Biochemist: The target is a HypC/HybG/HupF family hydrogenase formation chaperone from Actinomycetota: MCLGIPARVVAVADGDARVADVETGSTRRRVSLDMLPAGGKRVEAGDWVVVHMGFAMDAIGADEAMDILRSMAELGMAEGVGIPETAAE

The starting minibinder is: SSTADRLWEKAEALAEEIEEKLEKSDGKNSKKKKVLKIFLNTALNSAPNFKKLLDDDDEISEDEKEELIENFIDFLEEILEFIESQ

In silico complex, binder last:
Amino acid sequence: MCLGIPARVVAVADGDARVADVETGSTRRRVSLDMLPAGGKRVEAGDWVVVHMGFAMDAIGADEAMDILRSMAELGMAEGVGIPETAAE
Amino acid sequence: SSTADRLWEKAEALAEEIEEKLEKSDGKNSKKKKVLKIFLNTALNSAPNFKKLLDDDDEISEDEKEELIENFIDFLEEILEFIESQ
Repeated sequence: MCLGIPARVVAVADGDARVADVETGSTRRRVSLDMLPAGGKRVEAGDWVVVHMGFAMDAIGADEAMDILRSMAELGMAEGVGIPETAAE
Repeated sequence: SSTADRLWEKAEALAEEIEEKLEKSDGKNSKKKKVLKIFLNTALNSAPNFKKLLDDDDEISEDEKEELIENFIDFLEEILEFIESQ
């Protein structure tokens, strides 16, 4: 299941390249920012985004991100989230 | 371009289908429905700006535009599959 995982921006790449390092729990990924709305808003370190297939789809609030991650863990959908996994099958 | 236009038509149809199915879904799995509403709202909130970005930006190649639209379609398809898989 790859519906989109909230991730916290760790760093934004140099230059005009639209790439950021993000993390969910202990998992780090590089993601493209190309799908975020153009304009004046830029994500910064500490912001939260929803990630799908290597793209940041939208910026979200920290409270929303934690609600999503909590709900995903309760549904057994969590991969690489900060909430402990259940290893049972 | 006709390819990008066809991809956008598919995306719009998927979004409409998802909205209908989410509205009609049983309340038996309210946590699943809550998560799906958040992901659908994320997609719907980003879609108008995303489409305007692609329409207005002449520096993005046609192949890049198509790849971005296909990624957006894949996101919508995964939402639909999750609704249907349970």

Structural biologist: Every structure and change in binding here is a computed prediction, not a measurement.

Biochemist: After N49T+F82V, does binding to the target go down?

Structural biologist: Yes, it is predicted to go down. Binder Asn49 originally rests on target Pro37, and binder Phe82 on target Leu3 and Met77. Valine may be too short to cover that patch, but the candidate has no reliable placement, so its contacts are unknown.

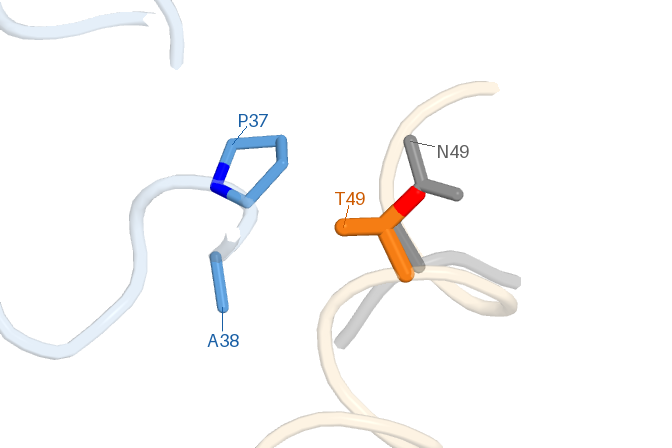
N49T overlaid on the earlier pose near target Pro37 and Ala38, with the old side chain gray, the new one orange and target residues blue. Dashes in these pictures mark polar contacts in a single prediction; the text follows the consensus of the predictions, so the two can differ.

Biochemist: Is V35I+N49D+N71Y favourable or unfavourable?

Structural biologist: Unfavourable, by prediction. In the reference, our best design so far, binder Val35 meets target Ser71, Asn49 meets target Pro37, and Asn71 meets target Met35, Met53 and Phe55. The new arrangement is too uncertain to single out a replacement.

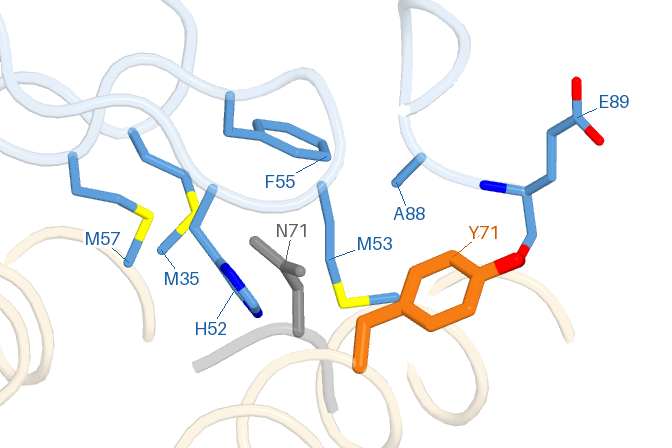
N71Y with target Met35, Met53 and Phe55.

Biochemist: Is the F39I+L68F+F72D candidate a weaker or stronger partner?

Structural biologist: Weaker, the prediction suggests, with no dependable pose. All three original side chains cover nonpolar surface, including target Leu3, Met35 and Met57. Putting aspartate where binder Phe72 meets target Met57 could bury an unpaired charge.

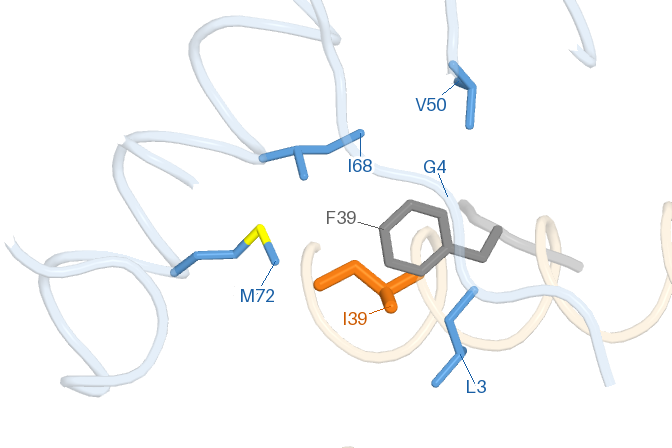
F39I with target Leu3, Gly4, Val50 and Ile68.

Biochemist: How would binding shift with K32L+N45Q+N49D?

Structural biologist: It is expected to weaken. Binder Lys32 and Asn45 only graze target Leu75 and Asp58, and the candidate cannot be placed reliably. Binder Asp49 might disfavour the nonpolar target Pro37, but the contacts leave the cause open.

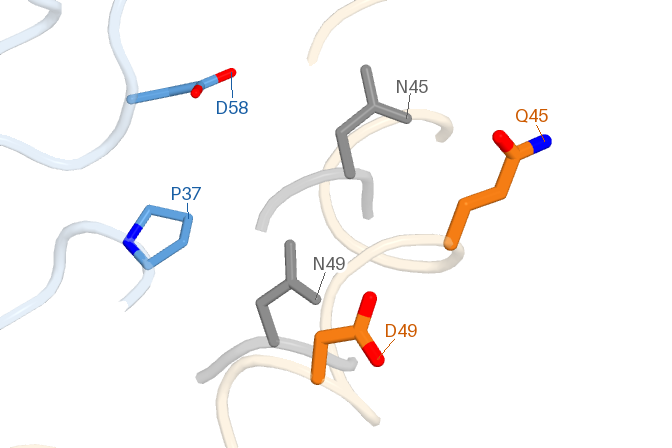
N49D and N45Q overlaid on the earlier pose near target Pro37 and Asp58.

Biochemist: Weaker or stronger with S46N+L53M+L68N?

Structural biologist: Weaker, as modelled, with its position unresolved. Binder Ser46 and Leu53 make only marginal contact in the reference, whereas Leu68 lies against target Met35 and Phe55. Polar asparagine probably suits that greasy patch poorly.

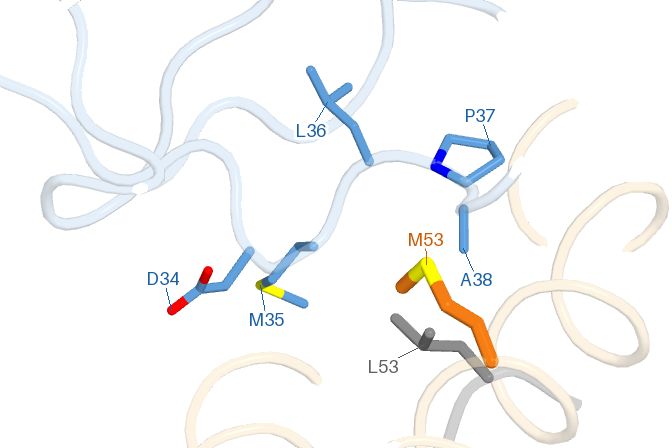
L53M overlaid on the earlier pose near target Asp34 and Met35.

Biochemist: Would you expect D74E+F75H to loosen the binder's hold?

Structural biologist: Yes, the predicted hold loosens. Binder Asp74 just brushes target His52, while binder Phe75 nestles among target Leu3, His52 and Met57. No trustworthy pose emerges, but the smaller, more polar histidine may fill that site less well.

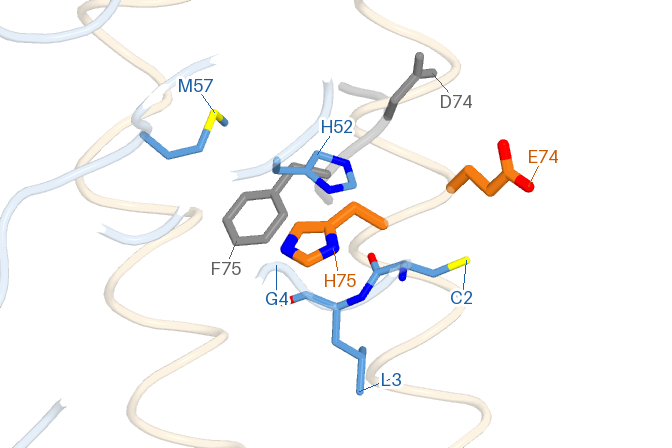
F75H and D74E with target Leu3, His52 and Met57.

Biochemist: Does binding drop after F50V+E78L?

Structural biologist: No, it is predicted to stay about level. Binder Val50 still reaches target Met35, suggesting a ring is dispensable there. Binder Leu78 lies against target Leu3 and His52, which glutamate only skims. With no clear gain, the starting design remains the reference.

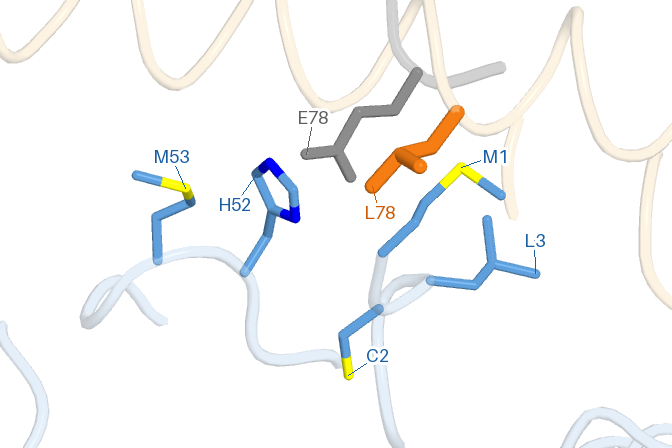
E78L with target Leu3 and His52.

Biochemist: Is K31H+S46V favourable or unfavourable?

Structural biologist: Strongly favourable in the prediction, and it becomes the reference. In binder helix 2, position 31 trades a salt bridge with target Glu74 for a hydrogen bond to Ser71 and packing against Ser71, Glu74 and Leu75. Binder Val46 settles onto target Met57, which serine hardly reaches. Both plausibly improve the fit, though their contributions cannot be separated.

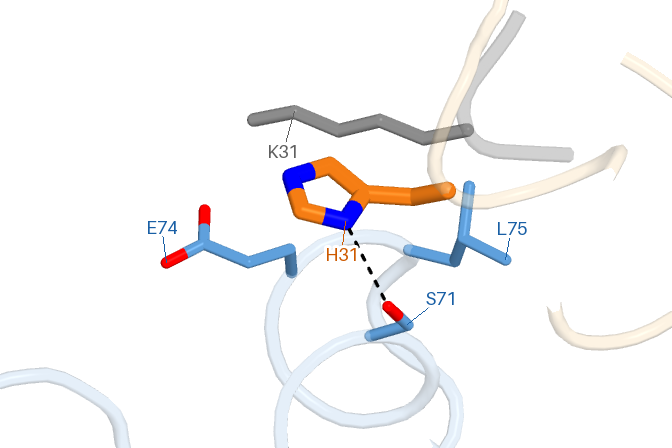
K31H with target Ser71, Glu74 and Leu75.

Biochemist: Does F39L+F75R+E78D make a weaker or stronger partner?

Structural biologist: A far weaker one, by prediction, with no credible placement. Binder Phe39, Phe75 and Glu78 all surround target Leu3 in the reference. Removing both rings and introducing charged arginine probably disrupts that hydrophobic cluster.

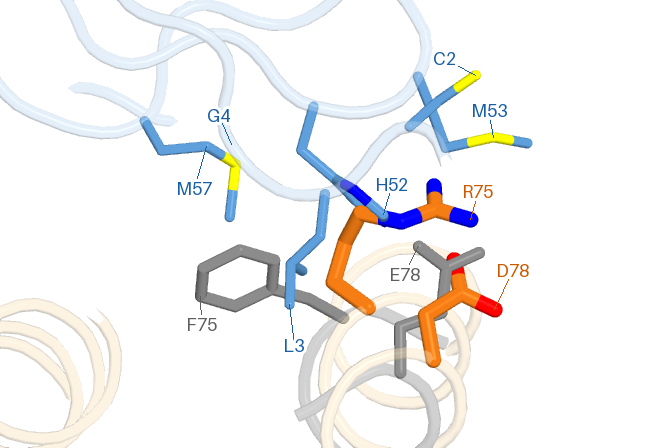
F75R and E78D overlaid on the earlier pose near target Leu3, His52 and Met57.

Biochemist: How would binding shift if the binder took on I38F+E78D+I79P?

Structural biologist: It is predicted to strengthen, and all three carry forward. Binder Phe38 keeps target Ile68, leaves Glu64 and reaches Pro6 and Val50, a nonpolar setting that should suit a ring. Binder Asp78 exchanges target Leu3 for Met1 and a hydrogen bond to the Cys2 backbone. Binder Pro79 sits more snugly on target Leu3 than isoleucine does. Proline usually strains helices, so its own contribution is uncertain.

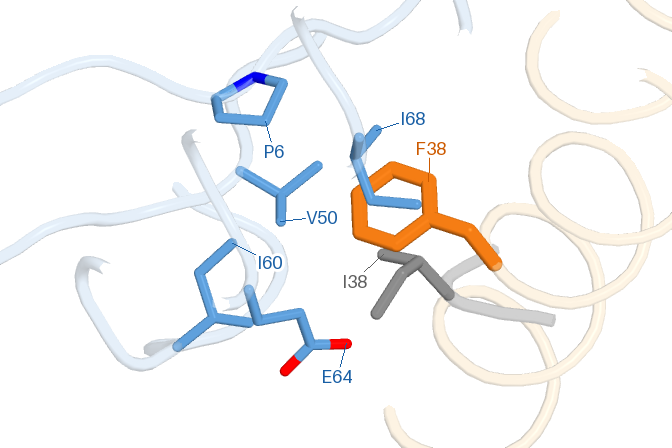
I38F with target Pro6, Val50 and Ile68.

Biochemist: Weaker or stronger with L53F+F72V?

Structural biologist: Much weaker, as computed. Binder position 53 moves from target Asp34 to Met35. Binder Val72 loses the phenylalanine's contact with target Met57 and only brushes Leu3 and His52, perhaps leaving a cavity.

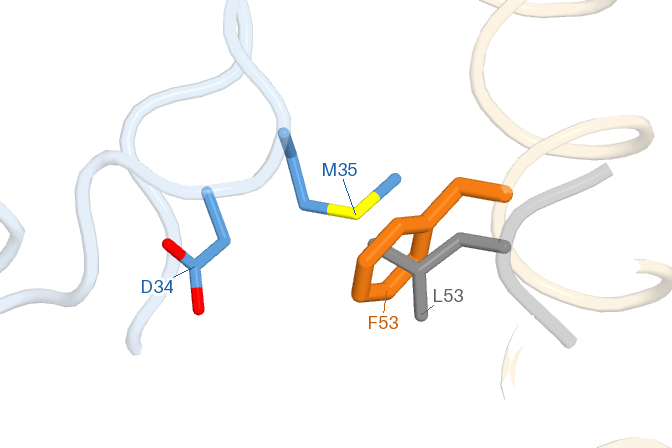
L53F with target Asp34 and Met35.

Biochemist: Would K32V+F75L+D78E loosen the hold?

Structural biologist: Yes, the modelled hold loosens greatly. Binder Val32 retains target Leu75, and binder Glu78 shifts the backbone hydrogen bond from target Cys2 to Leu3. Binder Phe75 spans target Gly4, Val50, His52 and Met57, whereas its leucine replacement meets only Leu3, a plausible source of the loss.

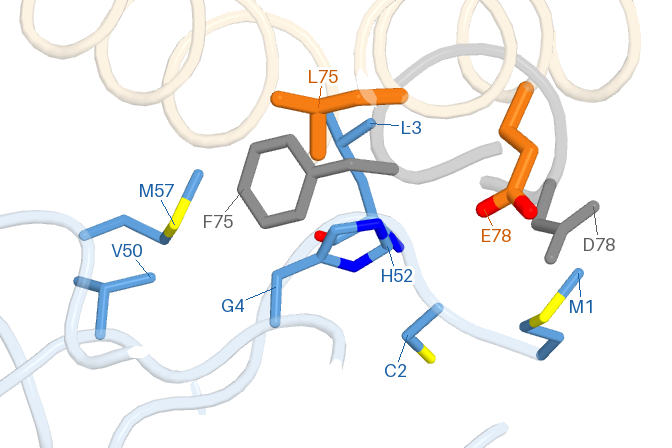
F75L and D78E with target Met1, Leu3, Val50 and His52.

Biochemist: After F39L+F50D+D78E, does binding go down?

Structural biologist: Yes, predicted binding falls sharply, and the new contacts are unresolved. In the reference, these binder positions meet target Gly4, Met35 and Met1, respectively. Aspartate beside the hydrophobic target Met35 may be costly, since it would shed water without gaining a charged partner.

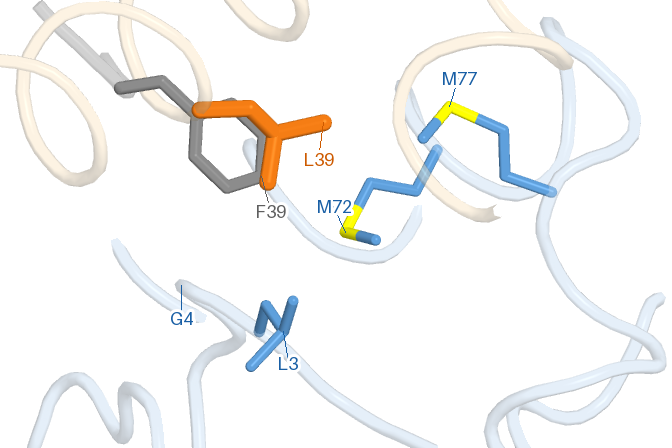
F39L with target Leu3 and Gly4.

Biochemist: Is F39L+L68V+F82M favourable or unfavourable?

Structural biologist: Very unfavourable, by prediction. Binder Leu39 retains target Gly4, and binder Val68 swaps a glancing contact with target Phe55 for packing on Met35. Binder Met82 keeps target Met77 but loses Met1 and Gly76, suggesting that a flexible chain covers this patch less well than a ring.

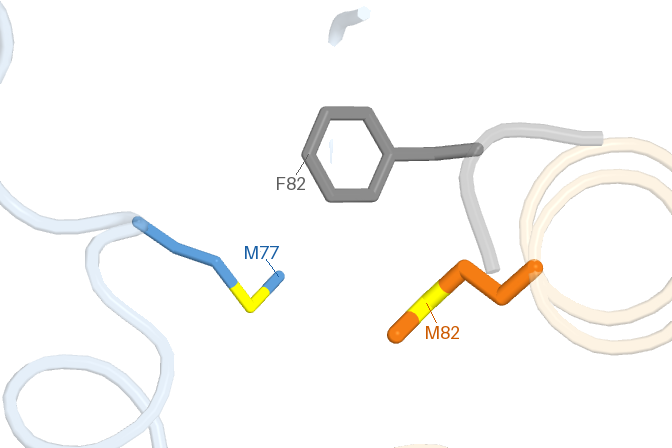
F82M near target Met77, with the old binder overlaid on the new pose.

Biochemist: Is the K34Y+L53V+L68V candidate a weaker or stronger partner?

Structural biologist: Far weaker, the prediction suggests, with no settled pose. Tyrosine cannot reproduce the salt bridge from binder Lys34 to target Asp67, and the shorter valines may fall short of target Asp34 and Phe55.

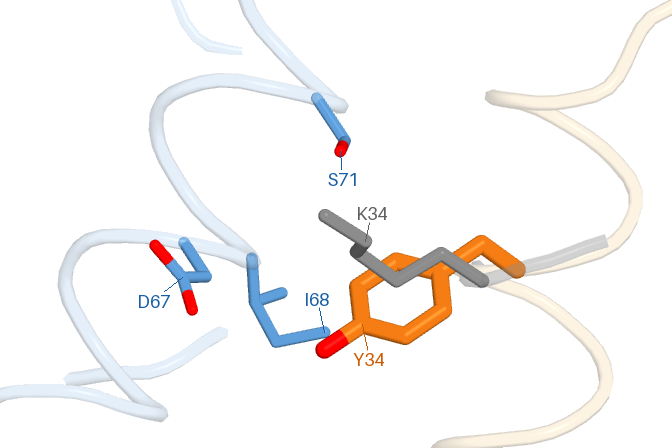
K34Y with target Asp67 and Ile68.

Biochemist: How would binding respond to K32L+L53F+F75H?

Structural biologist: It is expected to weaken greatly. Binder Leu32 keeps target Leu75, and binder Phe53 adds target Met35 and Phe55. However, binder His75 leaves target Gly4, Val50 and Met57 for Met1, Cys2 and Leu3. The added contacts apparently cannot make up for the lost ones.

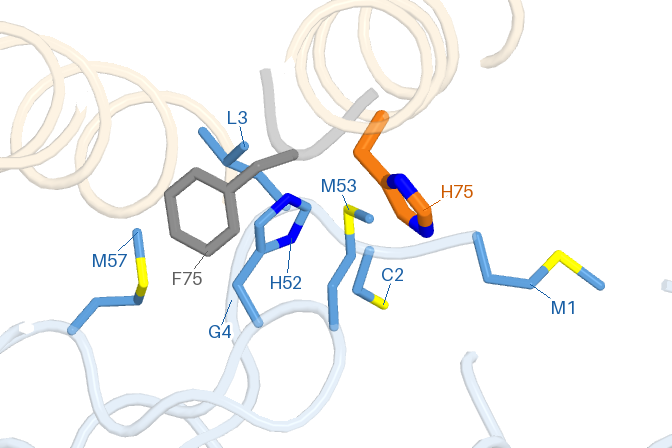
F75H with target Met1, Cys2, Leu3 and His52.

Biochemist: Weaker or stronger with K34G+F39H?

Structural biologist: Weaker, as modelled. Binder His39 gains contact with target Leu3 and a hydrogen bond to the Gly4 backbone. Binder Gly34, though, gives up the salt bridge to target Asp67 and may destabilize its own helix.

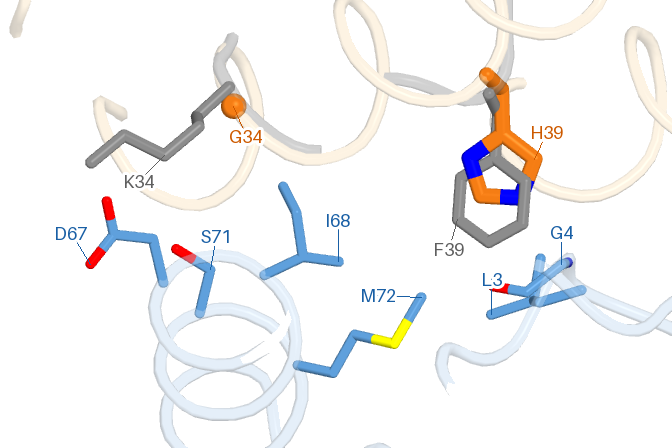
F39H and K34G with target Leu3, Gly4, Asp67 and Ile68.

Biochemist: Would you expect D78S+I83L to loosen the hold?

Structural biologist: Yes, it loosens in the prediction. Binder Ser78 touches target Leu3 but loses Met1 and the hydrogen bond to Cys2, perhaps because a hydroxyl substitutes poorly for a carboxylate. Binder Leu83 lacks the isoleucine's contact with target Leu75.

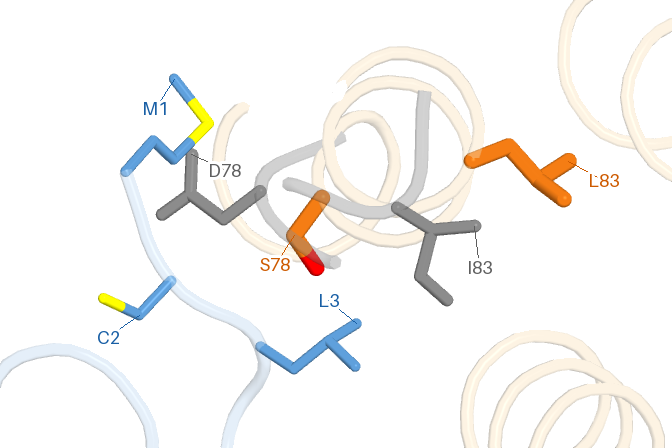
D78S and I83L with target Met1, Cys2 and Leu3, the old binder overlaid on the new pose.

Biochemist: Does binding go down after V35I+N41R+D74H?

Structural biologist: No, it is predicted to go up, and this becomes the reference. Binder Ile35 keeps the valine's contacts with target Ser71, Met72, Leu75 and Met77 and adds Ile68. Binder Arg41 forms a salt bridge with target Glu64, where asparagine has no lasting contact, while binder His74 loses a faint contact with target His52. Fuller packing and charge pairing plausibly explain the gain, though neither is isolated.

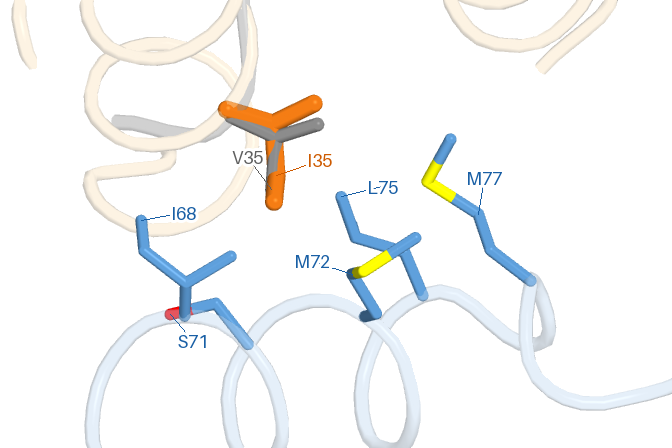
V35I with target Ile68, Ser71, Met72, Leu75 and Met77.

Biochemist: Which design comes out best overall?

Structural biologist: The one carrying K31H+V35I+I38F+N41R+S46V+D74H+E78D+I79P, with a confidently modelled interface and far better predicted binding than the start: SSTADRLWEKAEALAEEIEEKLEKSDGKNSHKKKILKFFLRTALNVAPNFKKLLDDDDEISEDEKEELIENFIHFLEDPLEFIESQ

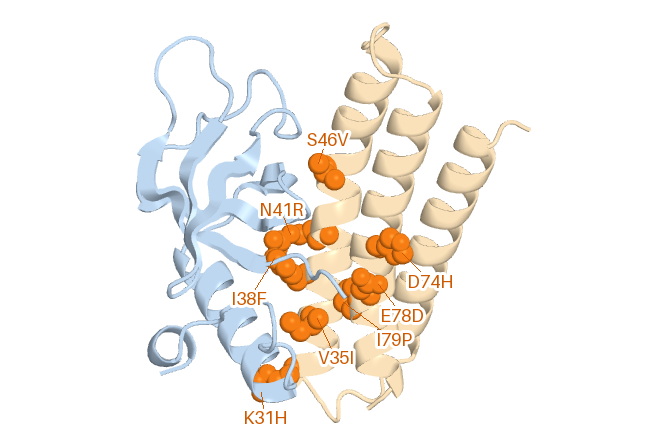
The final complex, with the target pale blue, the binder pale orange and side chains that differ from the start as orange spheres.

Biochemist: What does this target want from a binder?

Structural biologist: The predictions favour a broad hydrophobic face on binder helices 2 and 3. That means aromatic rings at binder positions 38, 39, 72, 75 and 82, covering the target's N-terminal stretch, Val50, Met57 and Met77. Branched nonpolar side chains fit at binder position 35, against the target helix around Met72, and at 46, against target Met35 and Met57.

They also favour matched polar partners: binder His31 with target Ser71, binder Lys34 and Arg41 with target Asp67 and Glu64, and binder Asp78 near target Met1.

They disfavour shrinking the rings at binder positions 39, 72, 75 and 82, putting polar or charged groups at 50, 68, 72 or 75, and removing the positive charge at 34. Because every candidate combines replacements, each preference for a single position remains an inference.